The target was an N-acetyltransferase domain-containing protein from Gammaproteobacteria.

Target sequence: MNETTNQNTQKANYTLSPYEGVMSSEMIALFTQTFSDSEGEVEGKTIGSLVGDLLSTTPERELKGFVAKQDNRLIAGVLFTPLRFENGEVGYLLSPMATLTECQGKGVGQALINFGLEHLKQQGIELVFTYGDPNFYSRVGFQPVTEAQFKAPHTLSFPHGWLAQSLVGELTPIQGTSSCVQGLDSPAYW

Starting minibinder sequence: RRRRRRRFRILLLPFYFADGGYSILSFLRWLIRRLRNAIRDPNHGDTRDELRRYVEHLKEFLADYRRRRPDRNADEIDELERELKELEKELDR

Predicted complex (target, then binder):
């Protein structure tokens, strides 16, 4: 269970940057291939289609994407999109996230998420959510929250995966309902 | 009271993370462990009926997951199904 610091220094030859629209085909291909490797071709095609929908239907000013590149190819990608609360507060939702299969286990995904979180903070974003595995996301600052503290856009199938963090201080509950972007706005995703 | 498939969110891929050692099956394993701890904690707030319904929810999710991936991860899925059956037995005592 002990990972050494040498693991992180061994793969230092990648760069982190904001996503740009010209990368859309590469981004879709990254998610399709990575999830095909882990979950099979059907699931890979499904998430690739979702990424395509997110990239094409989310207004550019609302989409916050980040990528890792190595040797001129994408090796990891992450998308953040708005989560809007009834009272006017806007947080951001991290989903989806992928590190290319042969590049996994080397801290790339954690570095990419932290890079994205710092950029969101610099842009004045204060609150970030994700719906995923607490064992991983706790490593990048997320903690469990309840639907009573922050309503999800739809009833959650796995409430224990509802996670959040404040980029500026402590988490303070928000009253009222929330909504997500069109590409995620189906009860089947939640 | 109706079938879970009307509201079952089997395709939660947007919230899935793909980085080594973490998968949908690893998340399910974590959930099963959490549920086991709740069943064995005499001071746990959930009733046995609530815990039983959650075990059934996980069984239905895992069955749909297997259906989507014929022959992939069969040994791991079998193990998780066995663990859920053991939890059902524990709840029925």
């Amino acid at each position: 269970m002990n990972e050494t610091t040498n693991q992180n220094t061994q793969k230092a030859n990648y760069t982190l940057s904001p996503y740009e629209g010209v990368m859309s085909s590469e981004m879709i291909a990254l998610f399709t291939q990575t999830f095909s490797d882990s979950e099979g071709e059907v699931e890979g095609k499904t998430i690739g289609s979702l990424v395509g929908d997110l990239l094409s239907t989310t207004p550019e000013r609302e989409l916050k994407g980040f990528v890792a590149k190595q040797d001129n190819r994408l090796i990891a990608g992450v998308l953040f999109t708005p989560l809007r609360f009834e009272n006017g507060e806007v947080g951001y939702l991290l989903s989806p996230m992928a590190t290319l299969t042969e590049c996994q286990g080397k801290g790339v995904g954690q570095a990419l998420i932290n890079f994205g979180l710092e950029h969101l903070k610099q842009q004045g974003i204060e609150l970030v959510f994700t719906y995923g595995d607490p064992n991983f996301y706790s490593r990048v600052g997320f903690q469990p929250v309840t639907e009573a503290q922050f309503k999800a856009p739809h009833t959650l199938s796995f409430p224990h995966g509802w996670l959040a963090q404040s980029l500026v201080g402590e988490l303070t509950p928000i009253q009222g309902t929330s909504s997500c972007v069109q590409g995620l706005d189906s009860p089947a995703y939640w | 009271r109706r079938r879970r498939r009307r509201r079952f969110r089997i395709l939660l891929l947007p919230f899935y993370f793909a980085d080594g050692g973490y998968s949908i099956l690893s998340f399910l394993r974590w959930l099963i462990r959490r549920l086991r701890n709740a069943i064995r904690d005499p001071n746990h707030g959930d009733t046995r009926d609530e815990l039983r319904r959650y075990v059934e929810h996980l069984k239905e999710f895992l069955a749909d997951y297997r259906r989507r991936r014929p022959d992939r991860n069969a040994d791991e899925i079998d193990e998780l199904e066995r663990e859920l059956k053991e939890l059902e037995k524990e709840l029925d005592r």

All structures and effects on binding described here were computed, and none was measured.

## Design 1: positions 27, 30 and 61

The first design made the swaps F27→K + W30→A + F61→L in the binder's helices. F27 had packed against target D133, P134 and F158, W30 against target P134, N135 and H160, and F61 against target F158.

The swaps were predicted to destabilize the complex severely, and the starting binder remained the parent. No reliable binding pose emerged. Removing three aromatic rings probably stripped too much packing from one patch, though their individual shares could not be separated.

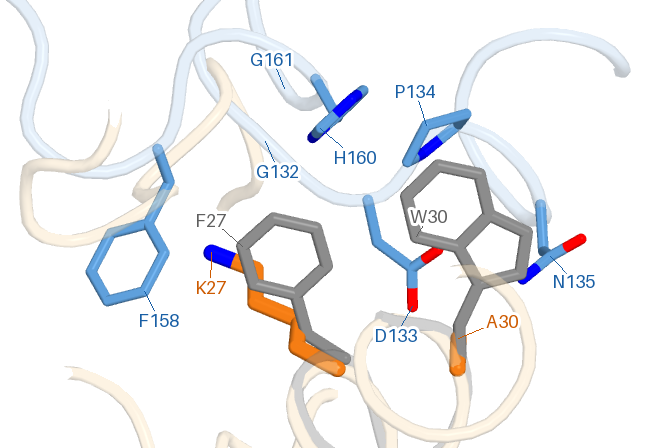
F27→K and W30→A, laid onto the parent's pose near target P134, F158 and H160, with old side chains in gray, new ones in orange and target residues in blue. Dashes in these pictures mark polar contacts in a single prediction; the text goes by what most predictions agree on, which may be fewer bonds.

## Design 2: positions 14, 22 and 54

Next came P14→A + Y22→E + Y54→F. In the binder's loop, P14 had grazed target L50, S95, P96 and Y189, while Y22 lay against target N135 and F136 and hydrogen-bonded to R139. Helical Y54 had packed and hydrogen-bonded with target H160.

A large destabilization was predicted, and the swaps were dropped. The binder could not be placed with confidence. A more flexible loop, the missing ring at 22 or the missing hydroxyl at 54 could each have contributed.

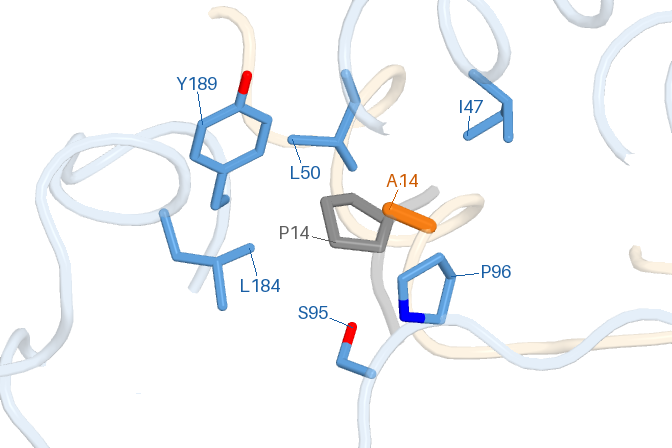
P14→A, shown with target L50, S95, P96 and Y189.

## Design 3: positions 18, 19 and 22

The swaps A18→P + D19→S + Y22→M all fell in the binder's loop. A18 had touched target F35 and used its backbone to hydrogen-bond with M97, T99 and Q104. D19 had bonded to the backbone of target G105, and Y22 to target R139.

This combination was predicted to destabilize the complex and was set aside. P18 now touched target F136, S19 target Q104 and M22 target D133, with none of the former hydrogen bonds. Proline lacks a backbone NH and methionine lacks a hydroxyl, so lost polar pairing was a plausible cause.

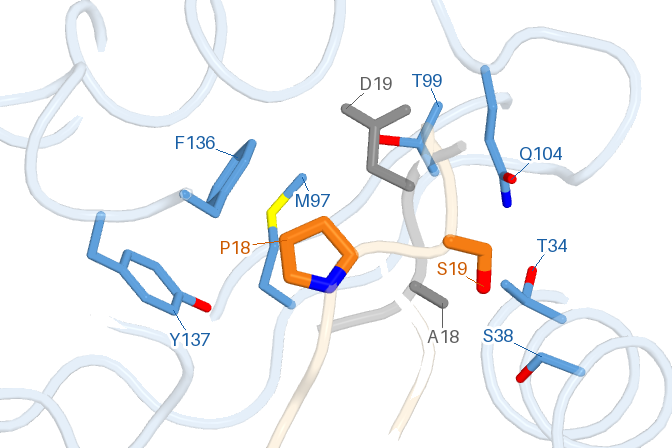
A18→P and D19→S near target M97, T99, Q104 and F136.

## Design 4: positions 13, 15, 22 and 34

This design combined L13→H + F15→V + Y22→E + R34→Q. L13 had rested on T46 and I47 in a target helix, and F15 on Y131 in a target strand. Y22 had met target N135, F136 and R139, and R34 had hydrogen-bonded to target H160.

The complex was predicted to be far less stable, so the parent stood. With no trustworthy pose to inspect, one could only suspect that a polar residue at 13 and a smaller one at 15 weakened the loop's hydrophobic hold.

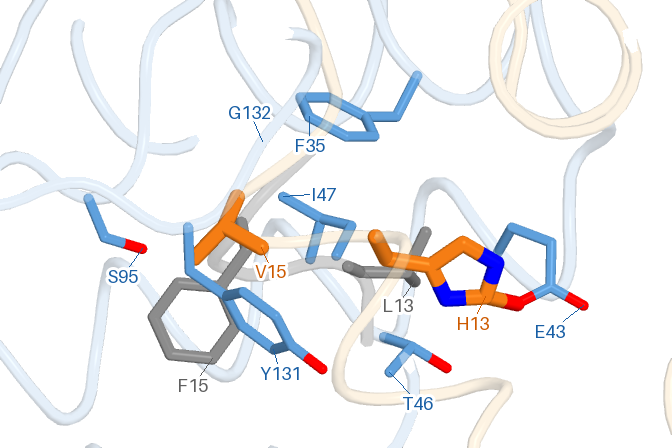
L13→H and F15→V beside target T46, I47 and Y131.

## Design 5: positions 16, 30 and 43

The binder next received Y16→F + W30→Y + N43→D. Y16 had packed on target F35 and E39, hydrogen-bonding to the latter. W30 had covered target P134, N135 and H160, while N43 had no lasting contact with the target.

Together these swaps were predicted to stabilize the complex, and all three passed into the new parent. F16 shifted to target G132, Y30 kept P134, and D43 still made no stable contact. These contacts did not explain the gain, although they suggested that the hydroxyl at 16 was dispensable.

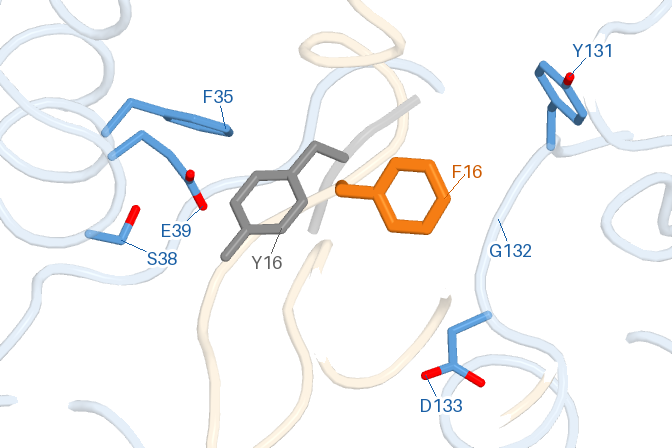
Y16→F among target F35, E39 and G132.

## Design 6: positions 8, 15 and 68

Here the swaps were F8→N + F15→T + R68→K. F8 had only brushed target A188, but F15 in this parent nestled among target L93, S95, Y131, Y189 and W190. R68 had formed a salt bridge with target E43.

The prediction was a destabilized complex, and nothing was retained. T15 touched target L94, S95 and Y131 and made hydrogen bonds with Y131 and Y137, but did not reach Y189 or W190. N8 lost steady contact, and K68 scarcely met target E43. The new hydrogen bonds apparently could not repay the lost aromatic packing and salt bridge.

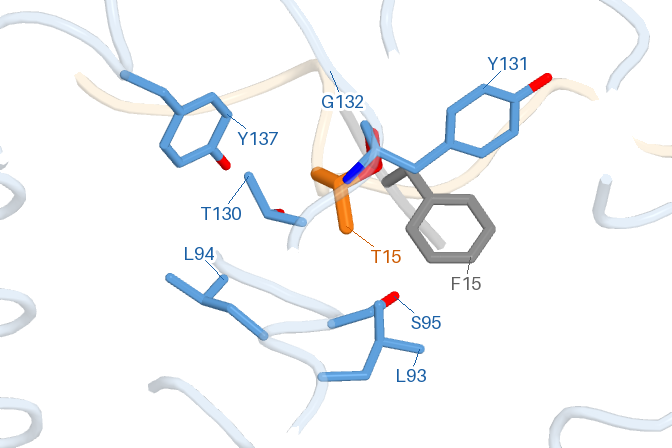
F15→T with target L93, L94, S95, Y131 and Y137.

## Design 7: position 15

The single swap F15→P replaced the binder ring that sat among target L93, S95, Y131, Y189 and W190.

On its own, it was predicted to destabilize the complex greatly, and F15 stayed. P15 lay against target M97 and Y137 instead, away from the original pocket. Proline was probably too small to fill that pocket, and its constrained backbone may also have redirected the loop.

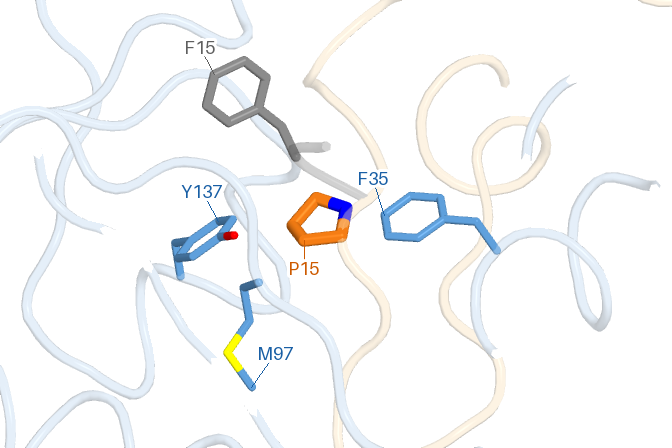
F15→P near target F35, M97 and Y137, with the parent laid onto the new pose.

## Design 8: positions 12, 22 and 30

In L12→I + Y22→H + Y30→K, the binder's leucine had been packed against target Y131, F158 and W190. Y22 had engaged target N135, F136 and R139, and Y30 had rested on target P134.

Predicted stability fell sharply, leaving the parent in place. I12 touched target F158 and Y189 but no longer Y131 or W190, and H22 made only glancing contacts. K30 gained a salt bridge with target D133, while binder F27 lost target P134 and G161. An added charge pair seemed a poor trade for close packing.

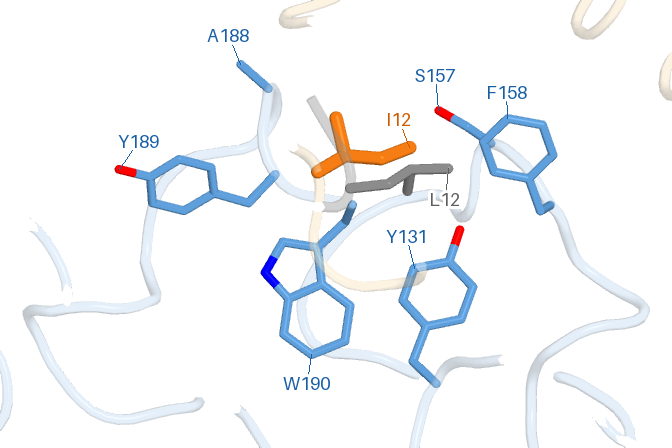
L12→I with target Y131, F158, Y189 and W190.

## Design 9: positions 12, 17, 18 and 58

The next set was L12→F + F17→V + A18→L + L58→Y. L12 had touched target Y131, F158 and W190, and F17 target F35, M97, F136 and Y137. The backbone of A18 had bonded to target Q104, and L58 had packed on target F158.

The set was predicted to stabilize the complex and became part of the parent. F12 packed on target Y131 and F158 and made a backbone-to-backbone hydrogen bond with A188. V17 kept target F136 and Y137, L18 reached target T34, F35 and S38, and Y58 stayed on F158. Binder F16 also returned to target F35 and E39. Moving bulk from 17 to 18 may have fitted the loop better to the target helix, but no swap was tested alone.

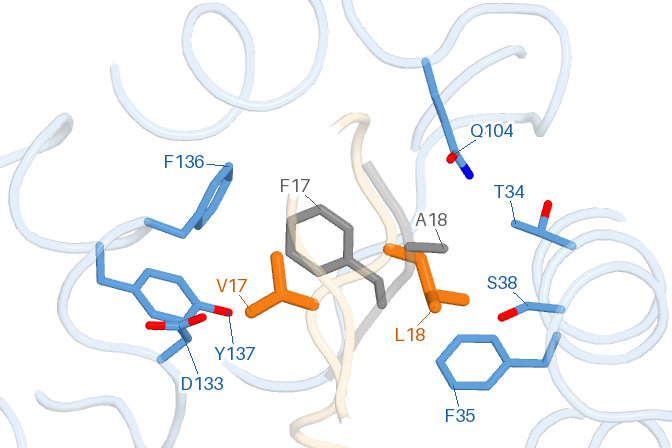
A18→L and F17→V near target T34, F35, S38, F136 and Y137.

## Design 10: positions 30, 58 and 72

This design carried Y30→H + Y58→H + R72→Q. The binder's tyrosines had packed on target P134 and F158, respectively, and R72 had hydrogen-bonded to the backbone of target D37.

A strongly destabilized complex was predicted, and the swaps were discarded. H30 moved to target D133 and N135, hydrogen-bonding to D133, while H58 remained on F158 and Q72 lost steady contact. Binder F12 also lost its bond to target A188. The more polar histidines probably suited the nonpolar proline and phenylalanine less well.

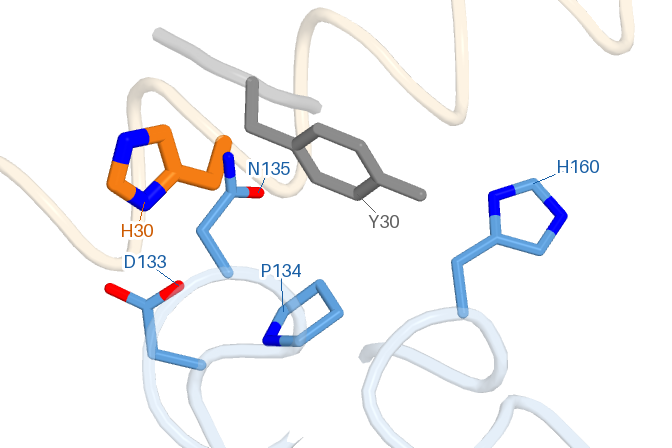
Y30→H beside target D133, P134, N135 and H160.

## Design 11: positions 10, 27, 58 and 61

The swaps were I10→Y + F27→S + Y58→T + F61→R. I10 had touched target S157. Binder F27, Y58 and F61 all converged on target F158, with F27 also contacting G132, D133, P134 and G161.

These changes were predicted to destabilize the complex heavily and went no further. The pose was too uncertain to assign contacts. As in design 1, replacing rings around target F158 probably dismantled a hydrophobic cluster.

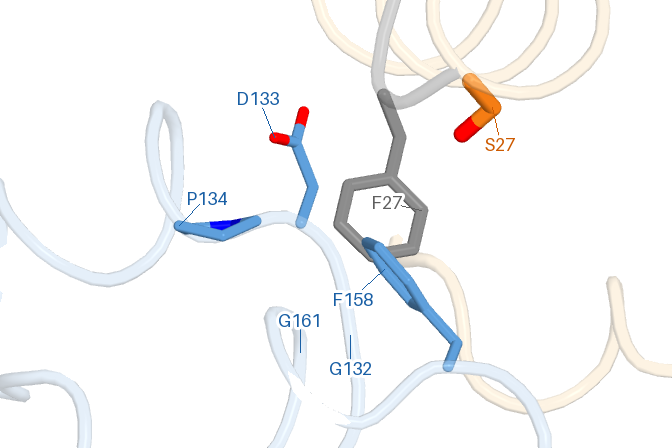
F27→S with target G132, D133, P134, F158 and G161.

## Design 12: positions 22, 61 and 69

Next, Y22→D + F61→M + R69→F altered three separate binder sites. Y22 had met target N135, F136 and R139, and F61 target F158. R69 had a salt bridge with target E39 and a hydrogen bond to the backbone of S38.

The complex was predicted to lose stability, so the parent was kept. D22 made no lasting contact, M61 still packed on target F158, and F69 touched target E39 without any charge pairing. Aspartate was probably too short to replace tyrosine, and the missing salt bridge may have added to the cost.

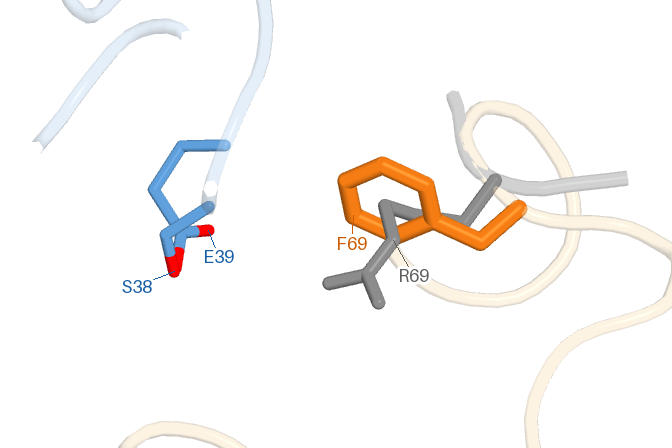
R69→F near target S38 and E39, with the parent laid onto the new pose.

## Design 13: positions 19, 28 and 72

The binder then took D19→N + L28→I + R72→K. D19 had packed on target F136 and bonded to the backbone of G105. L28 had touched target F158, and R72 had bonded to the backbone of target D37.

Predicted stability was essentially unchanged, and the swaps were not adopted. N19 kept target F136 and hydrogen-bonded to T99 and the G109 backbone. I28 stayed on target F158, and K72 bonded to the target S38 backbone. These conservative swaps seemed to exchange contacts for others of similar worth.

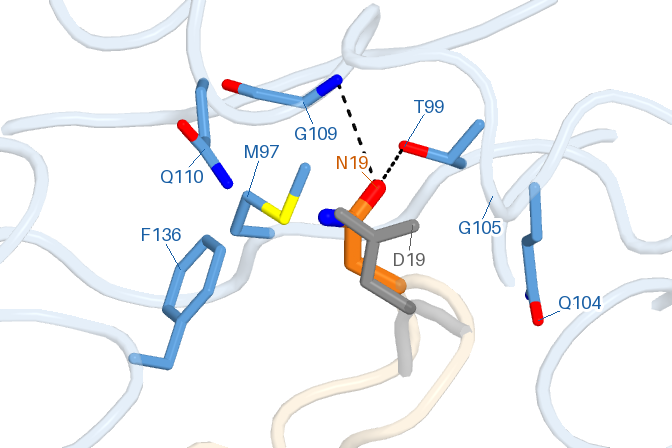
D19→N among target T99, G105, G109 and F136.

## Design 14: positions 11, 15, 30 and 34

This design joined L11→M + F15→Y + Y30→W + R34→N. L11 had packed on target Y189 and paired its backbone with that of A188. F15 had sat among target S95, Y131, Y189 and W190, Y30 on target P134, and R34 against target H160.

The swaps were predicted to destabilize the complex substantially, and none was kept. W30 regained its original contacts and N34 still hydrogen-bonded to target H160. However, Y15 made no steady contact, and both M11 and F12 lacked the backbone bond to target A188. The pocket may have had no room for a hydroxyl at 15, though the other swaps could share the blame.

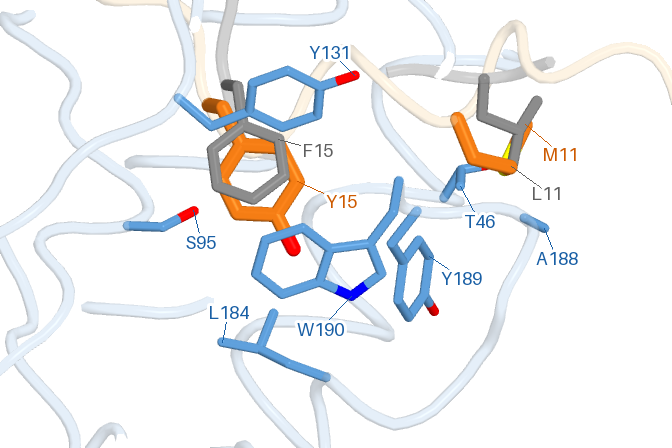
F15→Y and L11→M near target S95, Y131, A188, Y189 and W190.

## Design 15: position 57

H57→N changed one residue in the binder's second helix. The histidine had packed against target S157 and F158 and hydrogen-bonded to the S157 backbone.

This swap was predicted to stabilize the complex, giving a new parent. N57 retained the bond and packing with target S157 but no longer touched F158, which binder I10 now reached. Binder Y22 and Y30 gained hydrogen bonds to the backbones of target N135 and H160, respectively, while R34 and R72 lost their bonds to the target. The smaller amide may have let its neighbors settle more closely.

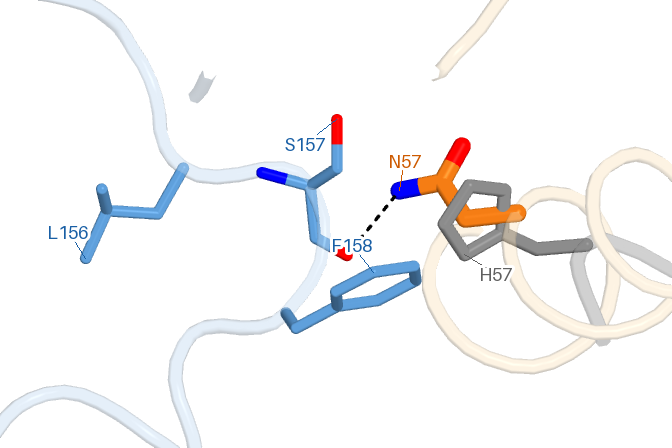
H57→N beside target L156, S157 and F158.

## Design 16: positions 13, 27 and 31

The swaps L13→Y + F27→L + L31→M involved the binder's loop and first helix. L13 had packed on target F35, E43, T46 and I47, F27 on target G132, D133, F158 and G161, and L31 on target F158 and H160.

A large loss of stability was predicted, and the parent was retained. Y13 kept only target E43 and I47, L27 only D133, and M31 lay on H160 and G161. Neither helical position still touched target F158, and binder F12 lost its bond to target A188. Shape probably mattered as well as hydrophobicity.

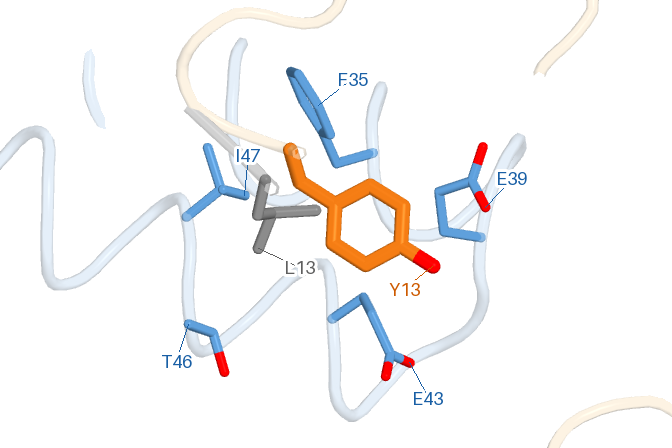
L13→Y with target F35, E39, E43, T46 and I47.

## The resulting binder

Design 15 was the best overall, carrying L12→F + Y16→F + F17→V + A18→L + W30→Y + N43→D + H57→N + L58→Y. It was predicted to form a far more stable complex than the starting binder, with a confidently modelled interface.

Final sequence: RRRRRRRFRILFLPFFVLDGGYSILSFLRYLIRRLRNAIRDPDHGDTRDELRRYVENYKEFLADYRRRRPDRNADEIDELERELKELEKELDR

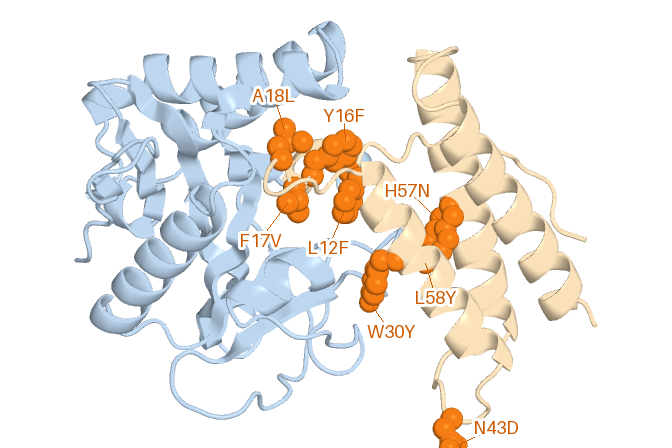
The whole final complex, with the target in pale blue, the binder in pale orange and side chains that differ from the start as orange spheres.

## What the predictions favor

The predictions favored a largely hydrophobic binder loop from positions 10 to 18. F15 had the most direct support, filling the pocket lined by target L93, S95, Y131, Y189 and W190. Around it, the best design placed F12 on target Y131 and F158, L13 and L18 against the target's helical surface, and a compact V17 on target F136 and Y137. The backbones of L11 and F12 paired with target A188.

Target F158 formed a second center, best surrounded by binder F27, L31, Y58 and F61, with tyrosine at 30 on target P134 and a small asparagine at 57 bonding to the target S157 backbone. Elsewhere, the favored binder kept Y22 on target N135 and F136, and arginines at 68 and 69 opposite target E43 and E39.

The predictions argued against proline at 15 and, less directly, against smaller or hydroxyl-bearing residues there. Every design that replaced L13, Y22, F27 or F61 also lost predicted stability, although always with other swaps present. New hydrogen bonds or salt bridges did not make up for lost packing at the pocket or around target F158.